# Side-chain swaps in an antibody Fv modelled against a DUF6471 domain-containing protein

The target is a DUF6471 domain-containing protein from Pseudomonadota.

Target sequence: MNEQTWNQRATNLLKSQMVLAGMSYEELIQRLAAIGVDESYKGIANKINRGTFSFVFFMQCMKALGVNEIRL

Starting Fv, numbered sequentially along each chain: VH: EVQLVQSGAEVKKPGASVKVSCKASGYSFIHMFIHWVRQAPGQGLEWIGGISPELDDTVYRRKFQGRVTMTADTSTSTVYMELSSLRSEDTAVYYCARAEGRPSFGVWGQGTLVTVSS VL: DVQVTQSPSSLSASVGDRVTITCRSSQSLLFRSGKNGLSWYLHKPGKAPQLLIYEASNRASGVPDRFSGSGSGTDFTLTISSLQPEDFATYYCMQSRYAPLTFGQGTKVEIK

This is the structural model for those sequences.
Amino acid sequence: MNEQTWNQRATNLLKSQMVLAGMSYEELIQRLAAIGVDESYKGIANKINRGTFSFVFFMQCMKALGVNEIRL
Amino acid sequence: EVQLVQSGAEVKKPGASVKVSCKASGYSFIHMFIHWVRQAPGQGLEWIGGISPELDDTVYRRKFQGRVTMTADTSTSTVYMELSSLRSEDTAVYYCARAEGRPSFGVWGQGTLVTVSS
Amino acid sequence: DVQVTQSPSSLSASVGDRVTITCRSSQSLLFRSGKNGLSWYLHKPGKAPQLLIYEASNRASGVPDRFSGSGSGTDFTLTISSLQPEDFATYYCMQSRYAPLTFGQGTKVEIK
């Protein structure tokens, strides 16, 4: 039932923030580009879904989403 | 113009489950963010959670975690909300709504009355 | 959870009156972008809620300009400059800065 990997937990953490912010992959890509982070739709979707993205990438996504704090 | 059309009223006994549908029209379903909000008789509005078909992911209010499941079917442009282990206090009108921005709910379904009585 | 508290819980008013409803949040709703995660809704029995104001001060499409929103951070106000017969309803604020999304308890506006 709750046989999630740590990778799945990382993916779900990032995606839940996107759902709350109403942020599609396309909108996230545009905001990341505005802070100097270049991603394609296919590339960002794969990176997020694998759950192995770096903490730096996660921080860049939080900045793009306007998120200051997260509850684990 | 976007419309959200919900399934009809349900009467359930305590302990049962209910599955309410919300069919979207007029816009690309895959990019929608659909949330569920309910109102019990004489009570205010209560957020339940939200789903993104594109992200294939959900967020649930903690009190519903473990009892609620939201799913999406892109072939029919329909979101479902299933609430299990029903109690009398789950009697409410359940609304789906499309989120915009961060977020606000500009488009609402017509509501589905779920009555839980023994 | 972030609490939003409306005042008053109910009020009686006549057509043509200026009505103000306040919404106070237990935490700031201001995003780094300068926008506030606060919206206002009108709800009548038997009907779906209707969005009036988003991001604290922006009027939703099709909403009459007698409705206005103001405030930032923790204190917000919905104003109806000249109450019309169709405005008798319950009004809700909602904060959307933090999960879970939370509504105020509602303000019922009744005919005097």

All structures and binding effects here are predictions drawn from computer-modelled interfaces, not measurements.

## Heavy-chain S52V and light-chain F31L

Heavy-chain Ser52 grazes target Val19, and light-chain Phe31 grazes target Gly66. The S52V/F31L variant is likely to bind the target far less avidly than the parent sequence, here the starting Fv, which is retained. No reliable bound structure emerges. A branched valine may crowd target Val19, but the effects of the two swaps cannot be separated.

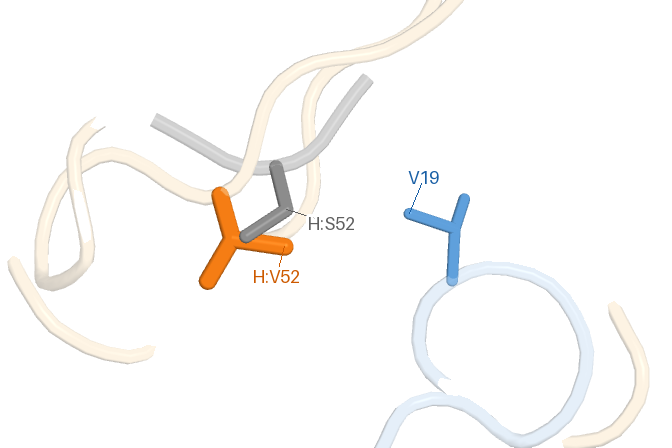
Heavy-chain S52V beside target Val19, with the old side chain in gray, the new one in orange and the target residue in blue. The close-ups each come from a single predicted structure, whose polar contacts are dashed; the text counts only contacts that most of the models share.

## Heavy-chain E100V

Heavy-chain Glu100, in CDR-H3, has no persistent contact with the target. When introduced into this binder, E100V has essentially no predicted effect on binding, and the parent sequence stays. Valine does not engage the target either, which probably explains why removing the charge is tolerated.

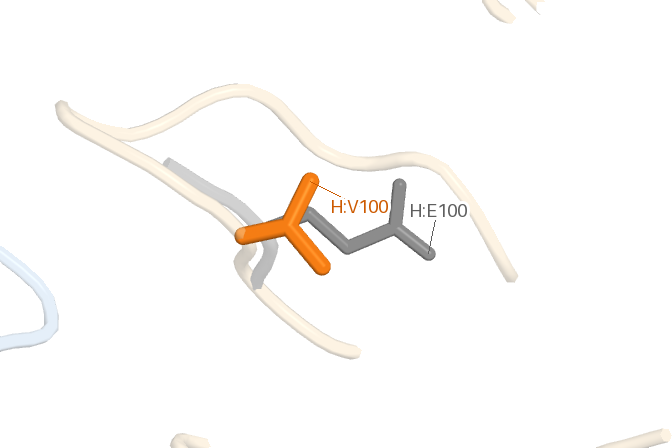
Heavy-chain E100V, with no target residue near enough to be drawn.

## Heavy-chain E54L

Heavy-chain Glu54, in CDR-H2, rests against target Ser24 and Tyr25 and hydrogen-bonds to target Tyr41. Swapping in E54L is expected to leave the Fv a much weaker binder, and the swap is dropped. The variant cannot be placed on the target with confidence. Leucine has neither a charge nor a polar tip, suggesting that hydrophobic contact with these tyrosines is not enough.

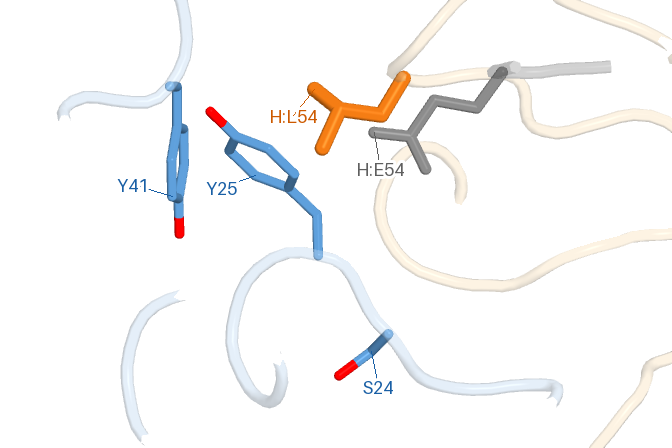
Heavy-chain E54L with target Ser24, Tyr25 and Tyr41.

## Heavy-chain G101A and light-chain Y98R

Heavy-chain Gly101 lightly touches target Ala21 and Gly22, while light-chain Tyr98, in CDR-L3, lies against target Glu69 and hydrogen-bonds to it. In the G101A/Y98R variant, the binder's predicted hold on the target is weaker, and neither swap is kept. Arginine could in principle pair with target Glu69, but the modelled complex is too uncertain to show this. Losing the aromatic ring, adding a methyl group to CDR-H3, or both may be responsible.

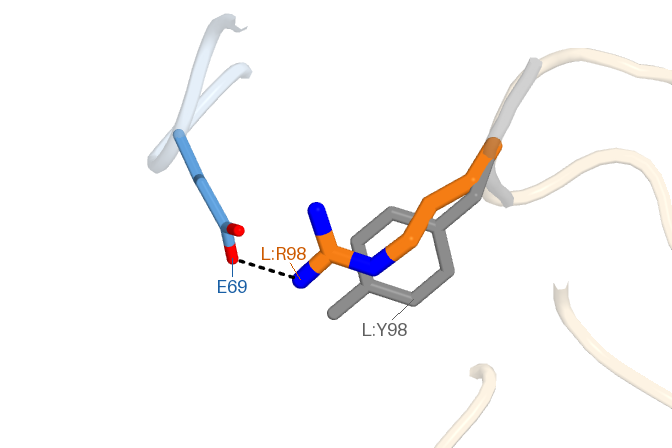
Light-chain Y98R with target Glu69.

## Heavy-chain F33M and R102W

Heavy-chain Phe33, in CDR-H1, covers target Val19, Gly22 and Met23. Heavy-chain Arg102, in CDR-H3, hydrogen-bonds to the backbone of target Leu65 and sits near the like-charged target Arg31. The F33M/R102W variant is likely to bind far less avidly than the parent sequence and is set aside. Its binding mode is unresolved. Tryptophan would remove any charge repulsion but may forfeit the backbone bond, although the methionine could also contribute to the loss.

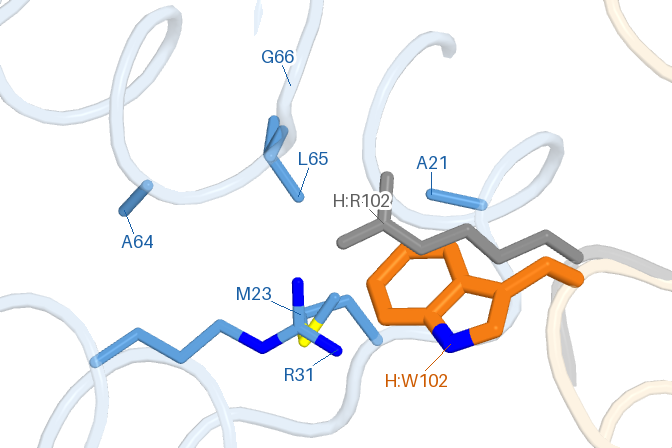
Heavy-chain R102W laid onto the parent's pose, with target Ala21, Met23, Arg31, Ala64, Leu65 and Gly66.

## Heavy-chain E54I

This swap puts isoleucine in place of heavy-chain Glu54, the neighbor of target Ser24 and Tyr25 and hydrogen-bond partner of target Tyr41. When introduced into this binder, E54I is predicted to impair binding severely, so glutamate stays. No dependable complex is obtained. Like leucine, isoleucine cannot hydrogen-bond through its side chain, which again suggests that a nonpolar residue is unsuited to this site.

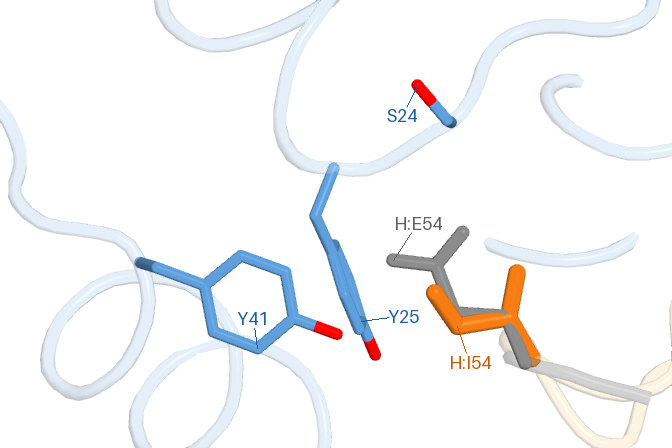
Heavy-chain E54I laid onto the parent's pose, with target Ser24, Tyr25 and Tyr41.

## Heavy-chain E54L and V59I

Heavy-chain Glu54 meets target Ser24, Tyr25 and Tyr41, and heavy-chain Val59 contacts the helical target residues Val19 and Leu20. Swapping in E54L and V59I is expected to leave the Fv a much weaker binder, and the parent sequence stands. The new contacts cannot be assigned. Because E54L alone brings a large predicted loss, this variant shows only that V59I does not rescue it.

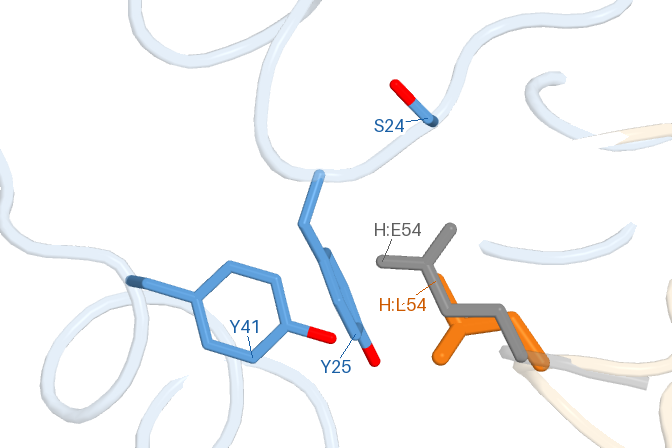
Heavy-chain E54L laid onto the parent's pose, with target Ser24, Tyr25 and Tyr41.

## Heavy-chain F33V and light-chain S33D

Heavy-chain Phe33 lies over target Val19, Gly22 and Met23, whereas light-chain Ser33 has no lasting target contact. In the F33V/S33D variant, the binder's predicted hold on the target is stronger, and this variant becomes the parent sequence.

Heavy-chain Val33 still touches target Val19 and Gly22, and light-chain Asp33 stays off the target. Heavy-chain His35 now hydrogen-bonds to the backbone of target Val19 and contacts target Leu20. Heavy-chain Glu54 trades contact with target Ser24 for closer contact with Tyr41, heavy-chain Val59 leaves target Leu20, and heavy-chain Arg102 loses its bond to target Leu65. The smaller valine may let the target helix settle nearer to CDR-H1, but neither swap can be credited alone.

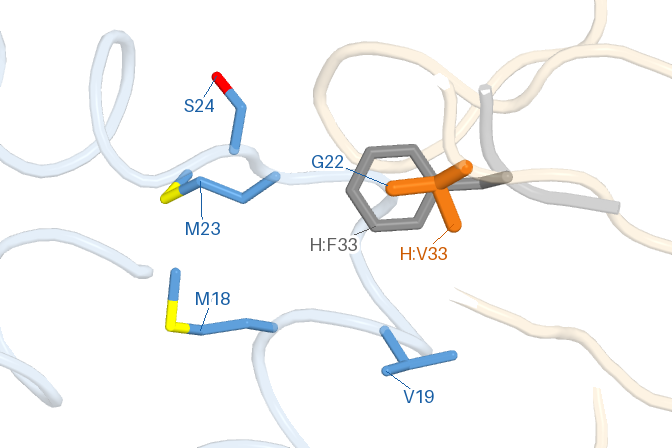
Heavy-chain F33V with target Met18, Val19, Gly22, Met23 and Ser24.

## Light-chain R32T

Light-chain Arg32, in CDR-L1, leans on Asn68 in a target loop. The R32T variant is likely to bind far more avidly than the parent sequence, and it is carried forward.

Threonine lies along target Gly66, Val67 and Asn68, and both its backbone and its side chain hydrogen-bond to the Gly66 backbone. Light-chain Phe31 gains contact with target Val67, and heavy-chain Arg102 regains its bond to target Leu65. A short, hydroxyl-bearing side chain probably lets the two loops approach closely enough to pair their backbones.

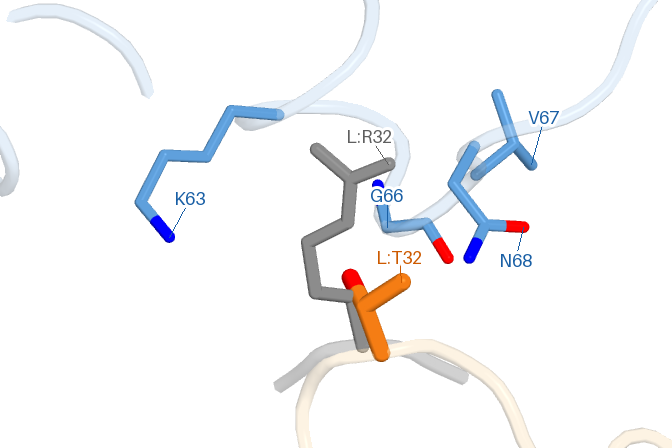
Light-chain R32T with target Lys63, Gly66, Val67 and Asn68.

## Heavy-chain G50I and light-chain T32I

Heavy-chain Gly50 just reaches target Val19, and light-chain Thr32 hydrogen-bonds to target Gly66 while lying along its loop. When introduced together, G50I and T32I are predicted to impair binding severely, and both are discarded. No well-defined complex results. Isoleucine lacks threonine's hydroxyl, and at heavy-chain position 50 it adds bulk where there may be little room. Either could account for the loss.

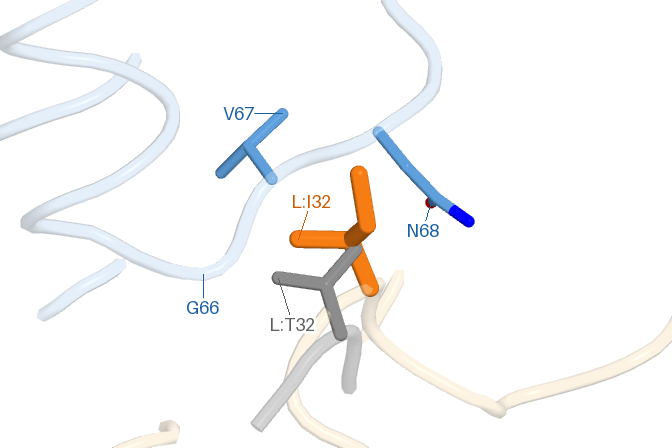
Light-chain T32I with target Gly66, Val67 and Asn68.

## Heavy-chain H35A and E54I

Heavy-chain His35 bonds to the backbone of target Val19 and touches Leu20. Heavy-chain Glu54 now contacts target Tyr25 and Tyr41, hydrogen-bonding to Tyr41 and to the Tyr25 backbone. Swapping in H35A and E54I is expected to leave the Fv a much weaker binder, so the parent sequence is kept. The bound arrangement is uncertain. E54I alone is strongly disfavored in the starting Fv and may suffice here, leaving the cost of the alanine unknown.

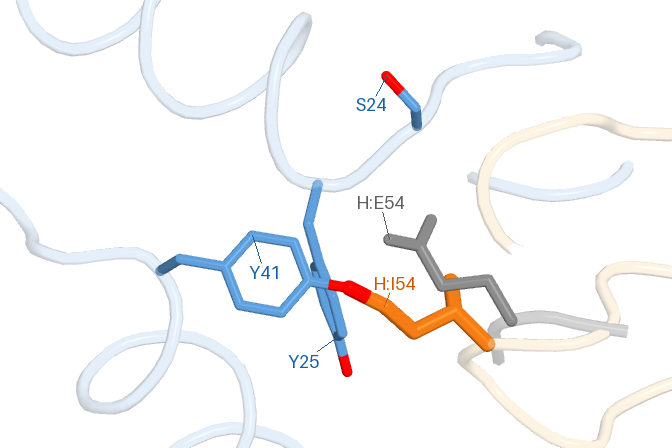
Heavy-chain E54I with target Ser24, Tyr25 and Tyr41.

## Heavy-chain D57Y

Heavy-chain Asp57, in CDR-H2, touches target Lys15 and hydrogen-bonds to the backbone of target Ser16. In the D57Y variant, the binder's modelled hold on the target is stronger, and the swap joins the parent sequence.

Tyrosine gives up that bond but spreads across target Asn12, Lys15, Ser16 and Val19. Heavy-chain Val59 gains contact with target Ser16 and Leu20, and light-chain Tyr98 recovers a hydrogen bond to target Glu69, while light-chain Leu101 parts from target Leu20. A broad ring along the helix face appears to be worth more than a small acid, even beside a lysine.

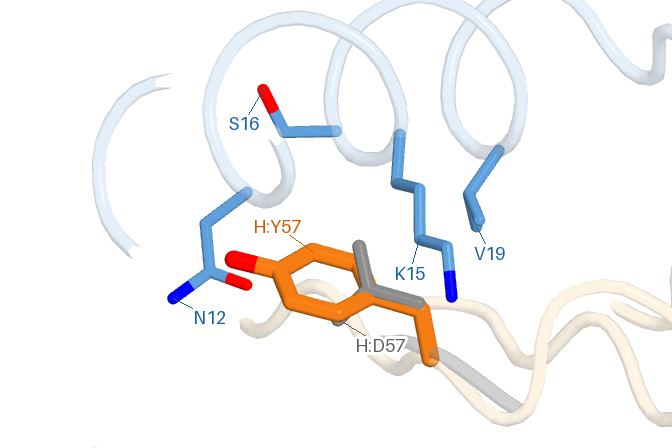
Heavy-chain D57Y with target Asn12, Lys15, Ser16 and Val19.

## Heavy-chain V33H

Heavy-chain Val33 sits against target Val19 and Gly22. The V33H variant is likely to bind far less avidly than the parent sequence and is not adopted. Histidine keeps these contacts, reaches target Met23 and hydrogen-bonds to its backbone, but heavy-chain His35 loses touch with target Leu20. The added bond may not repay the cost of fitting a larger, polar ring against this mostly nonpolar patch.

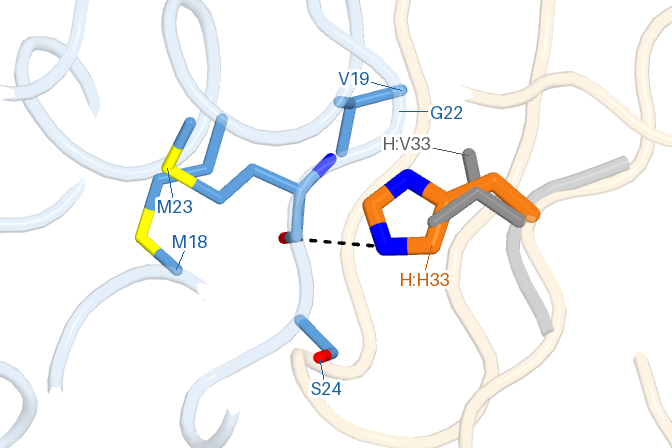
Heavy-chain V33H with target Met18, Val19, Gly22, Met23 and Ser24.

## Heavy-chain H35M

Heavy-chain His35 hydrogen-bonds to the backbone of target Val19 and abuts target Leu20. When introduced into this binder, H35M has little or no predicted effect on binding, and histidine is retained. Methionine preserves the Leu20 contact without the hydrogen bond, suggesting that the bond is dispensable if the space is suitably filled.

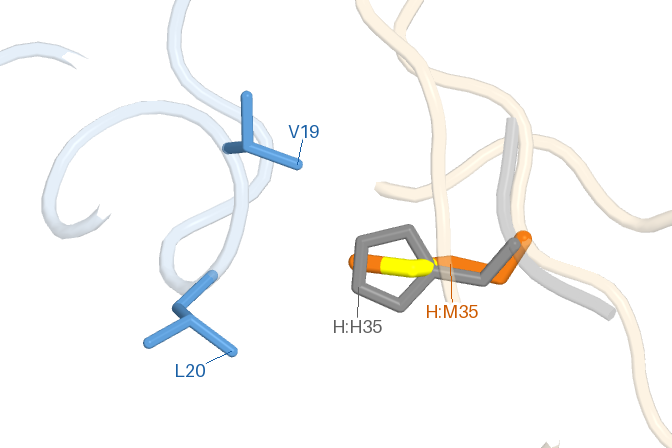
Heavy-chain H35M with target Val19 and Leu20.

## Heavy-chain E54N

Heavy-chain Glu54 lies against target Tyr25 and Tyr41, with hydrogen bonds to Tyr41 and the Tyr25 backbone. Swapping in E54N is expected to leave the Fv a much weaker binder, and the parent sequence is unchanged. Asparagine keeps both bonds and the Tyr25 contact but no longer nestles against Tyr41, while heavy-chain His31 gains contact with target Glu26. These modest shifts do not explain so large a loss. Glutamate's length or charge may matter beyond its hydrogen bonds.

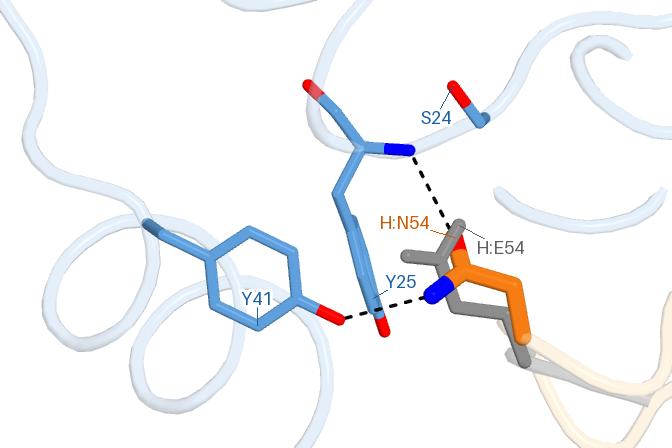
Heavy-chain E54N with target Ser24, Tyr25 and Tyr41.

## Heavy-chain V33N

Heavy-chain Val33 offers a nonpolar surface to target Val19 and Gly22. In the V33N variant, the binder's predicted hold on the target is far weaker, so valine stays. Asparagine only skims those residues. Heavy-chain His35 loses its grip on target Val19 and Leu20, and heavy-chain His31 leaves target Tyr41, although heavy-chain Glu54 reaches target Ser24 and heavy-chain Tyr57 bonds to the backbone of target Asn12. Since asparagine is close to valine in size, this position probably needs nonpolar character as well as compactness.

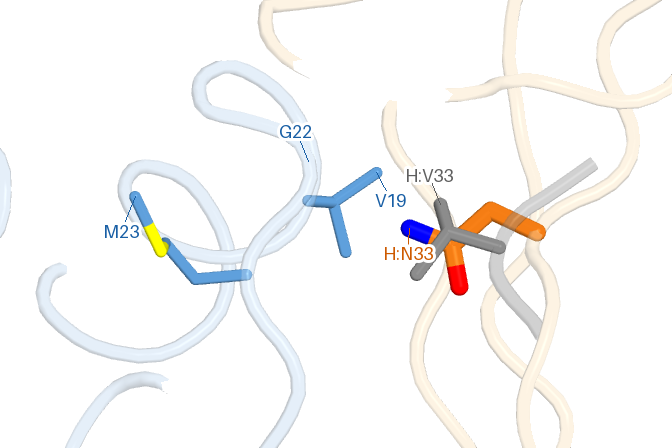
Heavy-chain V33N with target Val19, Gly22 and Met23.

## Heavy-chain R102I

Heavy-chain Arg102 forms a main-chain hydrogen bond with target Ala21 and bonds to the backbone of target Leu65, despite lying near target Arg31. The R102I variant is likely to bind far less avidly than the parent sequence and is dropped. Isoleucine loses both bonds and only brushes Ala21. Arginine's reach and hydrogen-bond donors appear to outweigh any repulsion from the nearby positive charge.

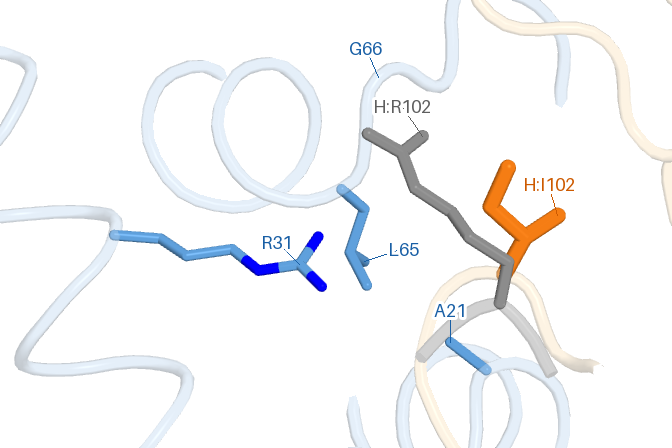
Heavy-chain R102I with target Ala21, Arg31, Leu65 and Gly66.

## Heavy-chain F33V and D57Y with light-chain R32T and S33D

The best design overall combines these four swaps. Its interface is modelled with confidence, and it is predicted to bind far more strongly than the starting Fv.

Final sequence: VH: EVQLVQSGAEVKKPGASVKVSCKASGYSFIHMVIHWVRQAPGQGLEWIGGISPELDYTVYRRKFQGRVTMTADTSTSTVYMELSSLRSEDTAVYYCARAEGRPSFGVWGQGTLVTVSS VL: DVQVTQSPSSLSASVGDRVTITCRSSQSLLFTDGKNGLSWYLHKPGKAPQLLIYEASNRASGVPDRFSGSGSGTDFTLTISSLQPEDFATYYCMQSRYAPLTFGQGTKVEIK

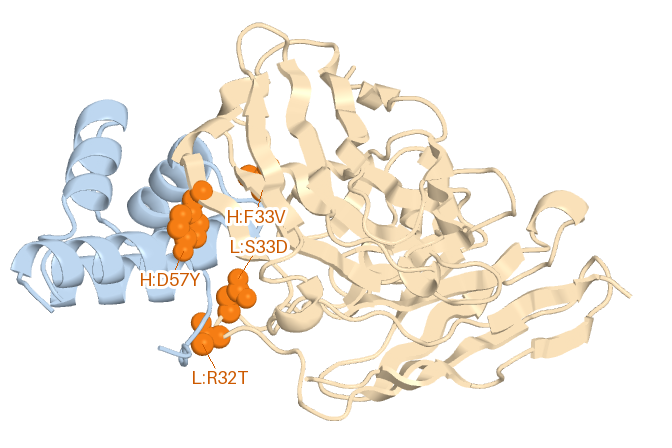
The whole final complex, with the target in pale blue, the binder in pale orange and the side chains that differ from the start as orange spheres.

Along the target helix from Asn12 to Ala21, the predictions favor close, largely nonpolar contact. This means a broad aromatic such as tyrosine at heavy-chain position 57, a compact valine at heavy-chain position 33, and histidine or methionine at heavy-chain position 35 to meet target Leu20. Heavy-chain Trp47, Leu55 and Val59 and light-chain Ala99 add to this surface, though none is varied alone.

Around that helix, the predictions favor polar side chains of particular lengths: glutamate at heavy-chain position 54 for target Tyr25 and Tyr41, arginine at heavy-chain position 102 for the target Leu65 backbone, and threonine at light-chain position 32 for the target Gly66 backbone.

They disfavor histidine or asparagine at heavy-chain position 33, aliphatic residues or a shorter amide at heavy-chain position 54, isoleucine at heavy-chain position 102, and a long arginine at light-chain position 32. Enlarging heavy-chain Gly50, Ser52 or Gly101 also warrants caution, although that evidence comes only from paired swaps.